# Changes to a minibinder against a putative glycosyltransferase

The target was a putative LPS biosynthesis related glycosyltransferase from Sphingobacteriaceae.

Target sequence: MKHAVEEGNDNILLSIIIATYNAERYIREGLLAVSNNIQAAYEIIIVDGNSQDNTVKIINQLHLDHCHLTSEPDKGIYDAMNKGIMSAKGKWILFLGADDRLLPSFNEILPELQDQHSIYYGNCRNGEHQLGGAFSQARLAKMNLCHQAILYPRQVFEKYKFNLKYPVFADYLLNMQCWGDKAIHKIYVPVDIAYYDMEGYSSTARDPDFIRDKPFFVKKHLGLFIYIKYRFRKFKESRKPGSKFF

Starting binder sequence: MKINFDDFETFEQLLEFIVRVKQKYGLEDDATLDEVFQVLFEQGYDIYDDDDDDFFDDDDDFDFLFRQ

This is the structural model for those sequences.
């Protein structure tokens, strides 16, 4: 018997995992941006952390096709993302926050998705501001790429998952693991994937465990050559008044 | 003296540089990277890499990089 004829569509290109928690202000427009813009076979997997506002009600009222909702307590956004990964059937996985907005230009990356051993990633944008460009291991040691602009092949999650010890920077750790893994290709495509909100720009979230552990992860996953270069940059930044480099 | 750390093409070149710094300034063989960096700083070396100015037009841009 052939796969998926009666159970679902094994040719789903993209699983979009959206972690929600008390997101009533944002979730309607976020889901409509997905359903209105994507020109491929996709599914939406919403993992709600037991919201206490109208988030779940709003999701249910939209009656979106190919949309699956689970609502239960979780241990933070990355716990929700790990749960969504377990049910994802798409060849590639995209993670969006409830306040992220998928852009119509996203569709320009779809023809590039040919190698299921490759991460494809693009840019985030807010008006004239763009966060993007190619990431070498050396650049990744110094800064993370835009999480909502990354399409992970599903097989990445056969080997890796988000580490819940790091409530803010588990994605940065995952990216270091992927960039250090020679079996995974990393392909930059100069396409705007998602809008990012400058109002959430100021860093109010902290992850002291990751900040402490990051030098170890750079060394372990990116190697000693990159680690020494990173350590020089960290040393230089430590001497600048007000530097928040880590 | 200016040193661009991205000009080291191999790990071996970078290690040779570190060894030479230790020898020139009398550091022990097991001196830490921080001890090496501190000596270079005290001796007036201007150490940089290709990314020093590419990601930070001002301090506000730097802050948003740590939100992810």
């Amino acid at each position: 018997m052939k796969h998926a004829v009666e159970e679902g569509n094994d040719n789903i290109l993209l699983s979009i995992i959206i972690a929600t928690y008390n997101a009533e202000r944002y979730i309607r427009e976020g889901l409509l941006a997905v359903s209105n813009n994507i020109q491929a076979a996709y599914e939406i997997i919403i993992v709600d952390g037991n919201s206490q506002d109208n988030t779940v009600k709003i999701i249910n009222q939209l009656h979106l096709d190919h949309c699956h909702l689970t609502s239960e307590p979780d241990k933070g956004i990355y716990d929700a993302m790990n749960k969504g990964i377990m049910s994802a059937k798409g060849k590639w996985i995209l993670f969006l926050g409830a306040d992220d907005r998928l852009l119509p230009s996203f569709n320009e990356i779809l023809p590039e998705l040919q190698d299921q051993h490759s991460i494809y990633y693009g840019n985030c944008r807010n008006g004239e501001h763009q966060l993007g460009g190619a990431f070498s291991q050396a650049r990744l040691a110094k800064m993370n790429l835009c999480h909502q602009a990354i399409l992970y092949p599903r097989q990445v999650f056969e080997k890796y998952k988000f580490n819940l010890k790091y409530p803010v920077f588990a994605d940065y750790l995952l990216n270091m693991q992927c960039w250090g893994d020679k079996a995974i290709h990393k392909i930059y495509v100069p396409v705007d994937i998602a809008y990012y909100d400058m109002e959430g720009y100021s860093s109010t979230a902290r992850d002291p465990d990751f900040i402490r552990d990051k030098p170890f992860f750079v060394k372990k996953h990116l190697g000693l050559f990159i680690y020494i270069k990173y350590r020089f940059r960290k040393f230089k930044e430590s001497r600048k008044p007000g530097s928040k480099f880590f | 003296m200016k040193i661009n750390f991205d000009d080291f093409e191999t790990f071996e070149q970078l290690l040779e540089f570190i060894v030479r710094v230790k020898q020139k300034y009398g550091l022990e063989d097991d001196a830490t990277l921080d001890e090496v960096f501190q000596v270079l700083f005290e001796q007036g070396y201007d150490i940089y890499d290709d990314d020093d100015d590419d990601f930070f037009d001002d301090d506000d841009d730097f802050d948003f990089l740590f939100r992810q």

All structures and binding outcomes described here were predicted by computer, and none was measured.

Design 1. D60M, in the binder's third helix, left predicted binding about level with the starting design. The aspartate had no stable partner, whereas methionine rested against target L131. The binder shifted and its Q68 gained a hydrogen bond to target D99, but its L65 and R67 left target M143 and Y201, respectively. These gains and losses may have cancelled out, and the starting design remained the running best.

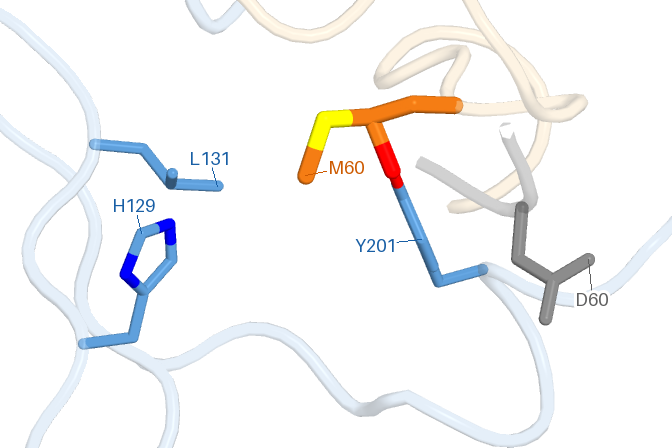
D60M near target H129, L131 and Y201, with the old binder laid onto the new pose, the old side chain gray, the new one orange and target residues blue. Here and below, any dashes link polar atoms that lie close in one sampled model; the text follows the consensus of the predictions, so the two can differ.

Design 2. Q38I, in the second helix, was predicted to be tolerated and was not kept. Glutamine had hydrogen-bonded to target R239. Isoleucine, whose side chain cannot do that, lay against target F235 instead, while the pose shifted and binder F62 reached target H129. Trading a polar contact for nonpolar packing appeared to be an even exchange.

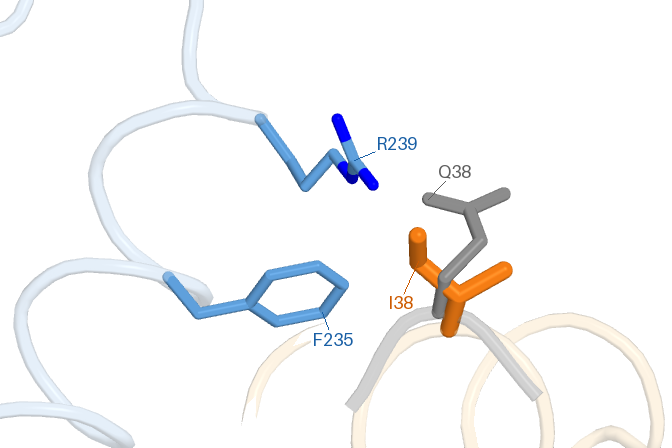
Q38I beside target F235 and R239.

Design 3. With the loop change F55L, the modelled interface neither improved nor deteriorated. Phenylalanine had only grazed target M143, and the smaller leucine made no lasting contact, so there was probably little to lose. The change was set aside.

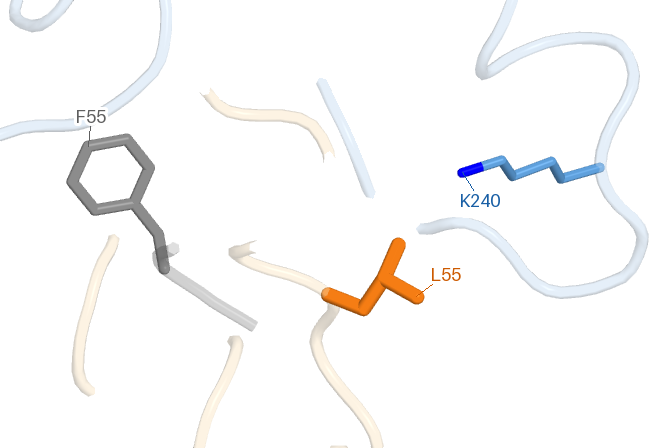
F55L near target K240, with the old binder overlaid on the new pose.

Design 4. F55V put a still smaller side chain in the same loop, and predicted binding held steady. Valine gave up the faint contact with target M143 and found no replacement. This again suggested that the ring contributed little, and the running best was unchanged.

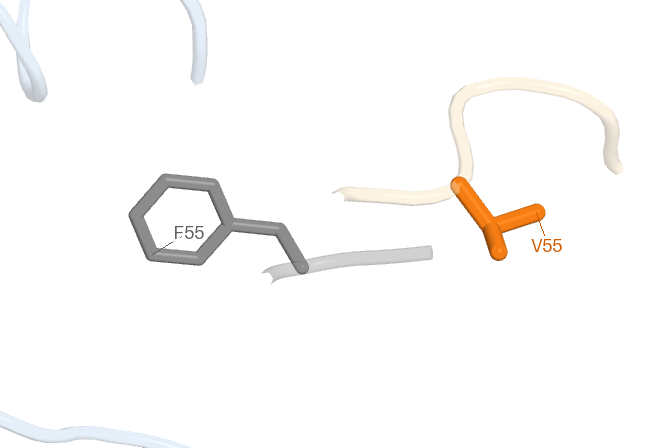
F55V with the old binder overlaid on the new pose and no target residue close enough to draw.

Design 5. F62M, in the third helix, made no appreciable difference to predicted binding and was dropped. The ring had lain against target K244, but methionine had no stable partner. Binder F56, F64 and F66 picked up target F245, M198 and F169, respectively, while binder L65 and R67 lost target M143 and Y201. The new packing may have made up for the losses.

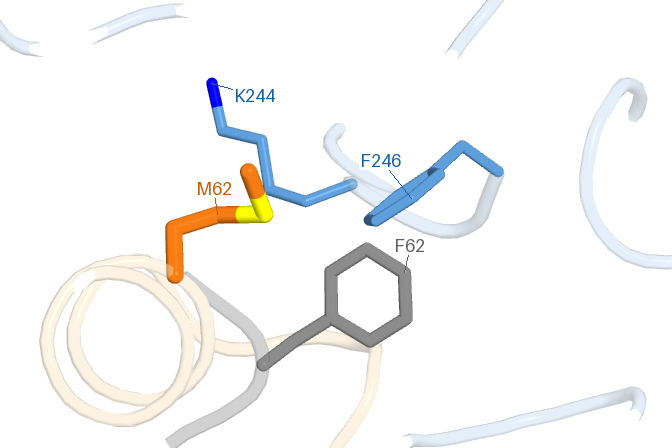
F62M near target K244 and F246, with the old binder superimposed.

Design 6. F62I was predicted to be tolerated, without displacing the running best. Like methionine, isoleucine failed to hold the contact with target K244. In the shifted pose, binder D6 formed a salt bridge with target K142, and binder R67 left target Y201. Packing from this position therefore looked dispensable.

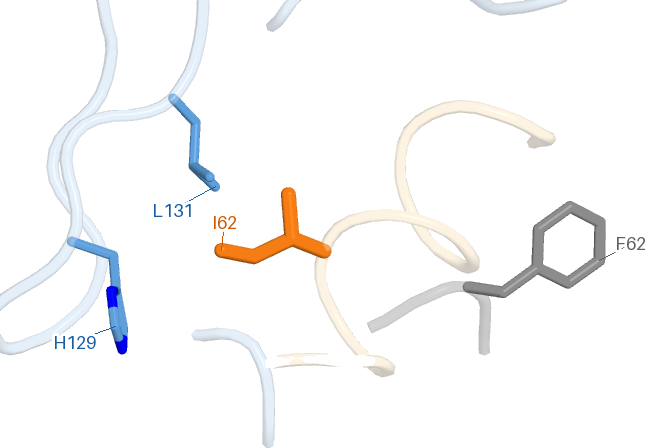
F62I near target H129 and L131, with the old binder superimposed.

Design 7. F55Y added a hydroxyl to the loop's ring, and the modelled interface was no better or worse. A glancing contact with target M143 became an equally marginal one with target R233. The pose moved, and binder L65 came away from target M143. None of the side chains tried here engaged the target firmly, and phenylalanine stayed.

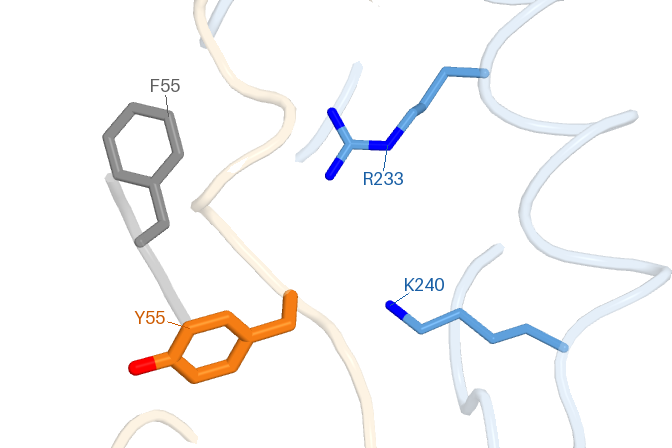
F55Y near target R233 and K240, with the old binder laid onto the new pose.

Design 8. After F62Y, predicted binding was much as before. Tyrosine preserved the packing against target K244, plausibly because a flat ring can lie along the hydrocarbon part of a lysine. Binder D49 also gained packing against target R233. Neither this nor the hydroxyl brought an evident benefit, so the change was not adopted.

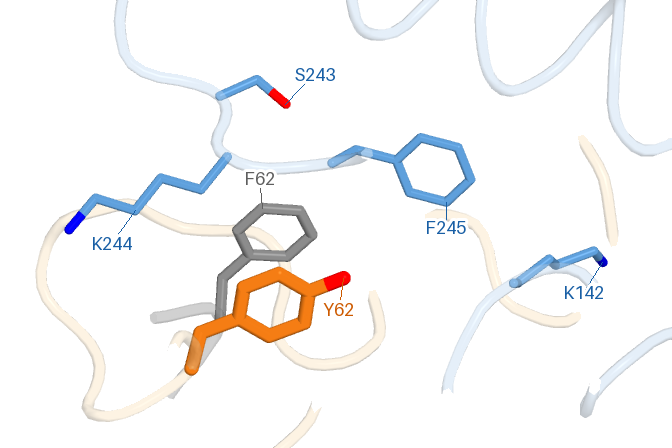
F62Y among target K142, S243, K244 and F245.

Design 9. F66L, late in the third helix, was predicted to be neutral. Phenylalanine had touched target K244, whereas leucine settled against target M143, a reasonable nonpolar partner. Binder D6 gained a salt bridge to target K142, but binder Q38, L65 and R67 lost their respective contacts with target R239, M143 and Y201. The starting design was still the running best.

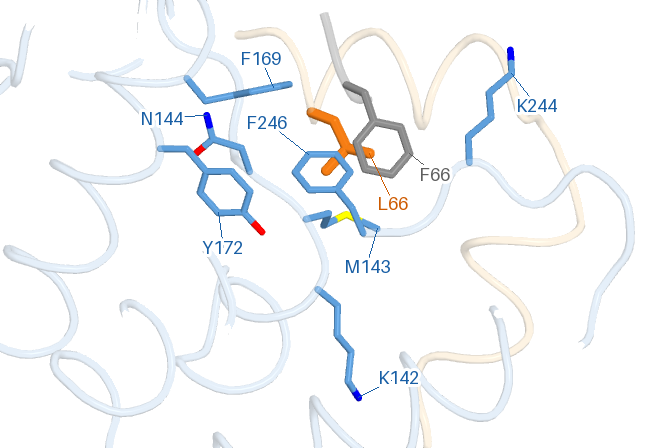
F66L with nearby target residues including M143, F169 and K244.

Design 10. F5M, in a loop near the binder's N terminus, improved the modelled interface and became the running best. Phenylalanine had packed against target F232 alone, while methionine reached both F232 and K229, about a turn apart on a target helix. Its flexible chain may have followed that surface better than a rigid ring could. The pose also shifted, and the gain came despite binder F64 losing target L131.

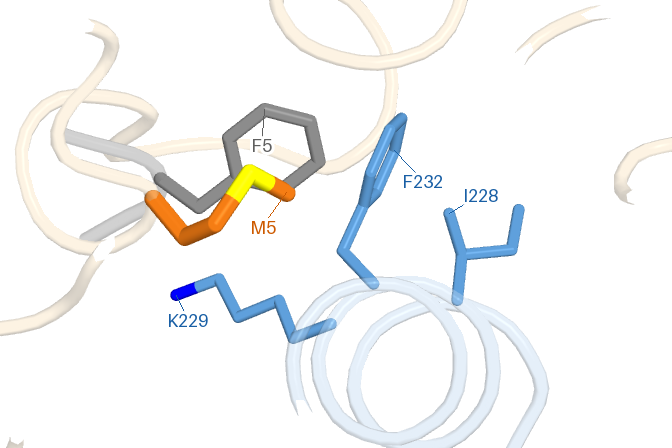
F5M beside target I228, K229 and F232.

Design 11. The loop change E9M, made on top of F5M, had little effect on predicted binding and was not retained. Both glutamate and methionine merely brushed target F225, so the position seemed too peripheral to profit from a hydrophobic side chain. Binder F64 regained target L131 without apparent benefit.

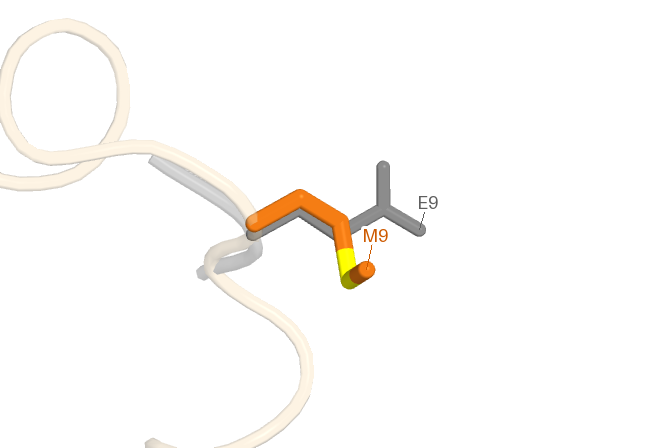
E9M, with no target residue near enough to be shown.

Design 12. Q68E placed an acidic side chain at the binder's C terminus and was predicted to be tolerated. Although the pose shifted, neither glutamine nor glutamate held a contact with the target. The added charge presumably had nothing to pair with, and the running best stood.

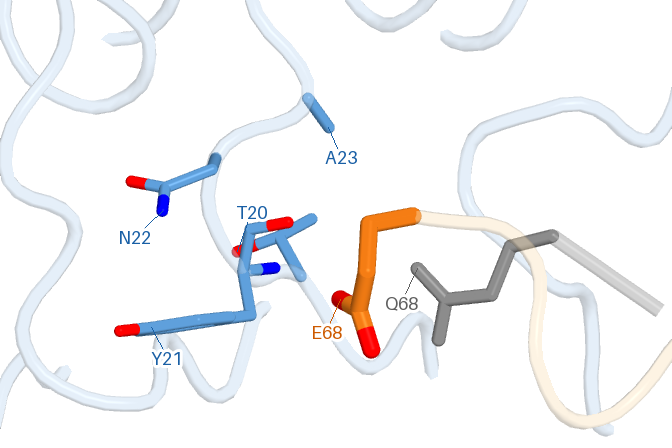
Q68E near target T20, Y21, N22 and A23, with the old binder overlaid.

Design 13. T10W, in the loop just before the first helix, made predicted binding far weaker and was discarded. Threonine had scarcely reached target F225. Tryptophan packed against both L224 and F225 of the target, but the binder adopted a different pose. One reading is that the bulky ring could not fit the previous arrangement, so its local contacts came at the expense of the wider interface.

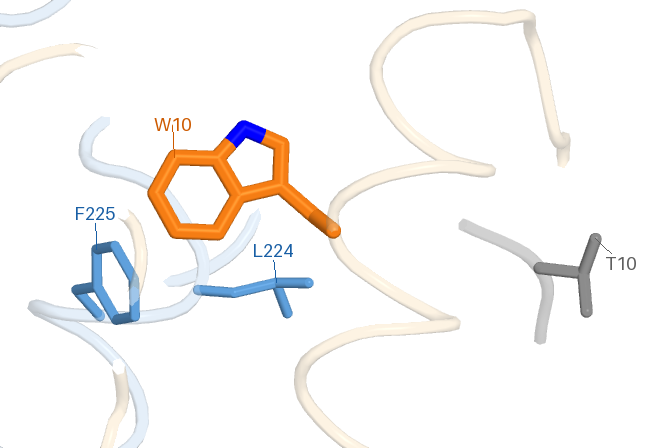
T10W beside target L224 and F225, with the old binder laid onto the new pose.

Design 14. With R67K, in the third helix, the modelled interface fared about the same. In the running best, arginine formed a salt bridge with target D171. The shorter lysine kept the charge but only skimmed target Y201, while binder F64 recovered target L131. Either the bridge was worth little or that packing offset its loss, and arginine was retained.

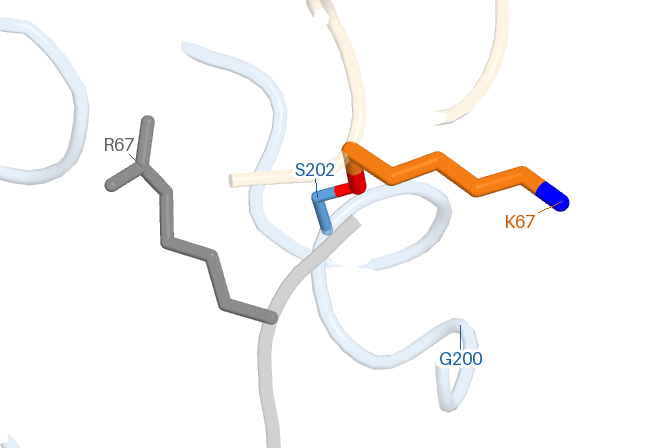
R67K near target G200 and S202, with the old binder superimposed.

Design 15. Q68M left predicted binding essentially unchanged and was not carried forward. Unlike the unengaged terminal glutamine, methionine found a partner in target I77. As the pose shifted, binder F62 met target F246, and binder F64 met target L131 and Y196. The contacts did not explain why this extra packing brought no advantage.

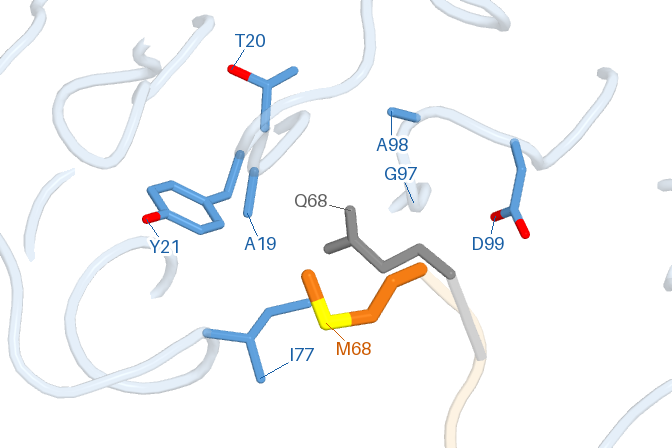
Q68M with surrounding target residues including Y21, I77 and D99.

Design 16. I47L, in the binder's second strand, was predicted to be advantageous and joined F5M in the running best. Both residues packed against target F232 and made a backbone hydrogen bond to target K236. The pose adjusted, bringing binder D49 against target F232 and binder F64 against target Y196. Leucine branches one carbon farther from the backbone than isoleucine, which may have allowed a closer fit around the target's ring.

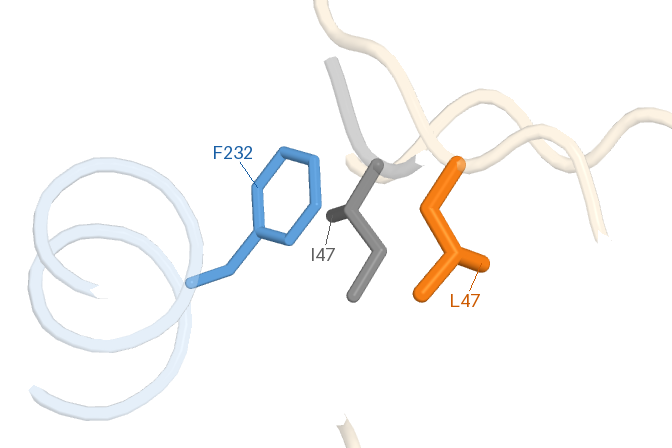
I47L beside target F232.

Design 17. F11L, in the first helix, gave stronger predicted binding and was added to the running best. Phenylalanine had contacted target L224, F225 and I228, and leucine kept L224 and F225 but no longer reached I228. A smaller hydrophobic side chain may have sat more comfortably on this patch, although the contacts alone did not account for the gain.

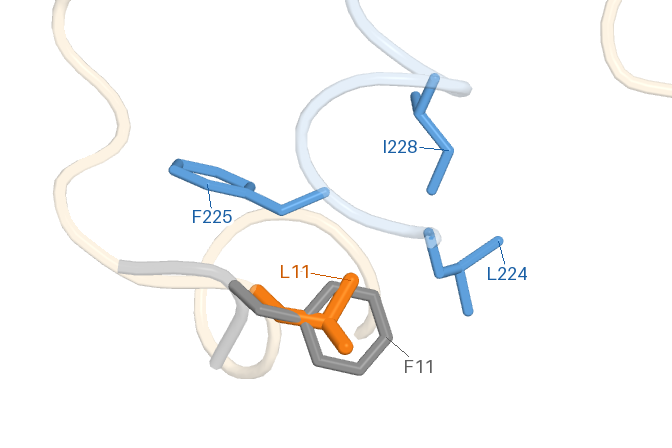
F11L beside target L224, F225 and I228.

Design 18. Q38A, in the second helix, was predicted to be tolerated but offered no advance, so glutamine stayed. Alanine kept glutamine's packing against target F235 and lost its hydrogen bond to target R239, while binder F66 gained target F246. Together with Q38I, this suggested that the hydrogen bond was not essential.

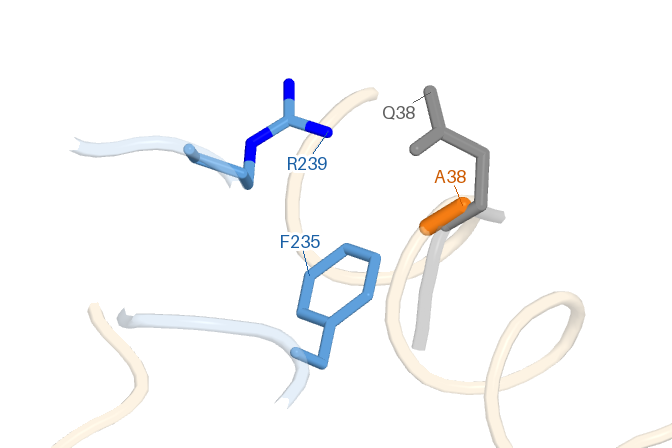
Q38A beside target F235 and R239.

The overall best was design 17, which carried F5M, I47L and F11L. Its interface was modelled with confidence, and its predicted binding was far stronger than that of the starting design.

Final binder sequence: MKINMDDFETLEQLLEFIVRVKQKYGLEDDATLDEVFQVLFEQGYDLYDDDDDDFFDDDDDFDFLFRQ

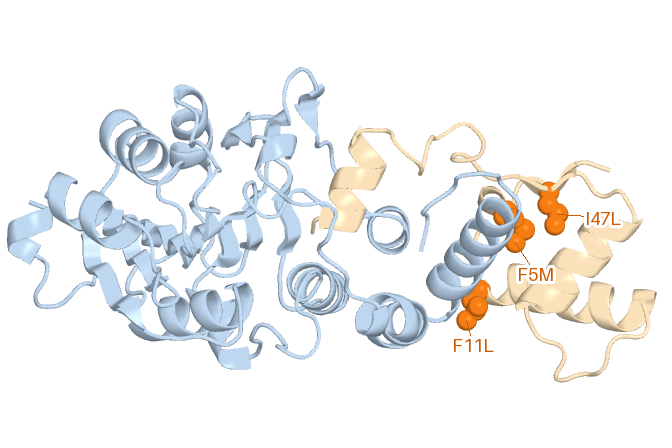
The whole final complex, with the target pale blue, the binder pale orange and the side chains from F5M, F11L and I47L as orange spheres.

The predictions favor a binder that fits the target's helical surface from L224 to R239 with medium-sized, nonaromatic hydrophobic side chains at positions 5, 11 and 47. Binder M5 and L47 met target F232, and binder L11 met target L224 and F225. Binder L14, L15, I18, L33, F37 and F41 covered more of this surface, though they were never varied, so their importance is inferred from the models alone.

Around that core, the models favor acidic side chains facing the target's basic ones. Binder D6 paired with target K229, binder D34 with target R231, and binder D49, D51 and D52 with the target cluster of K142, R233 and K236. These positions were also untested.

The predictions argue against tryptophan at binder position 10, where bulk seemed to upset the pose, and gave no reward for the changes tried at positions 9, 38, 55, 60, 62 and 66 to 68. They favor refining side-chain shape around target L224, F225 and F232 over collecting extra contacts with the binder's C-terminal end.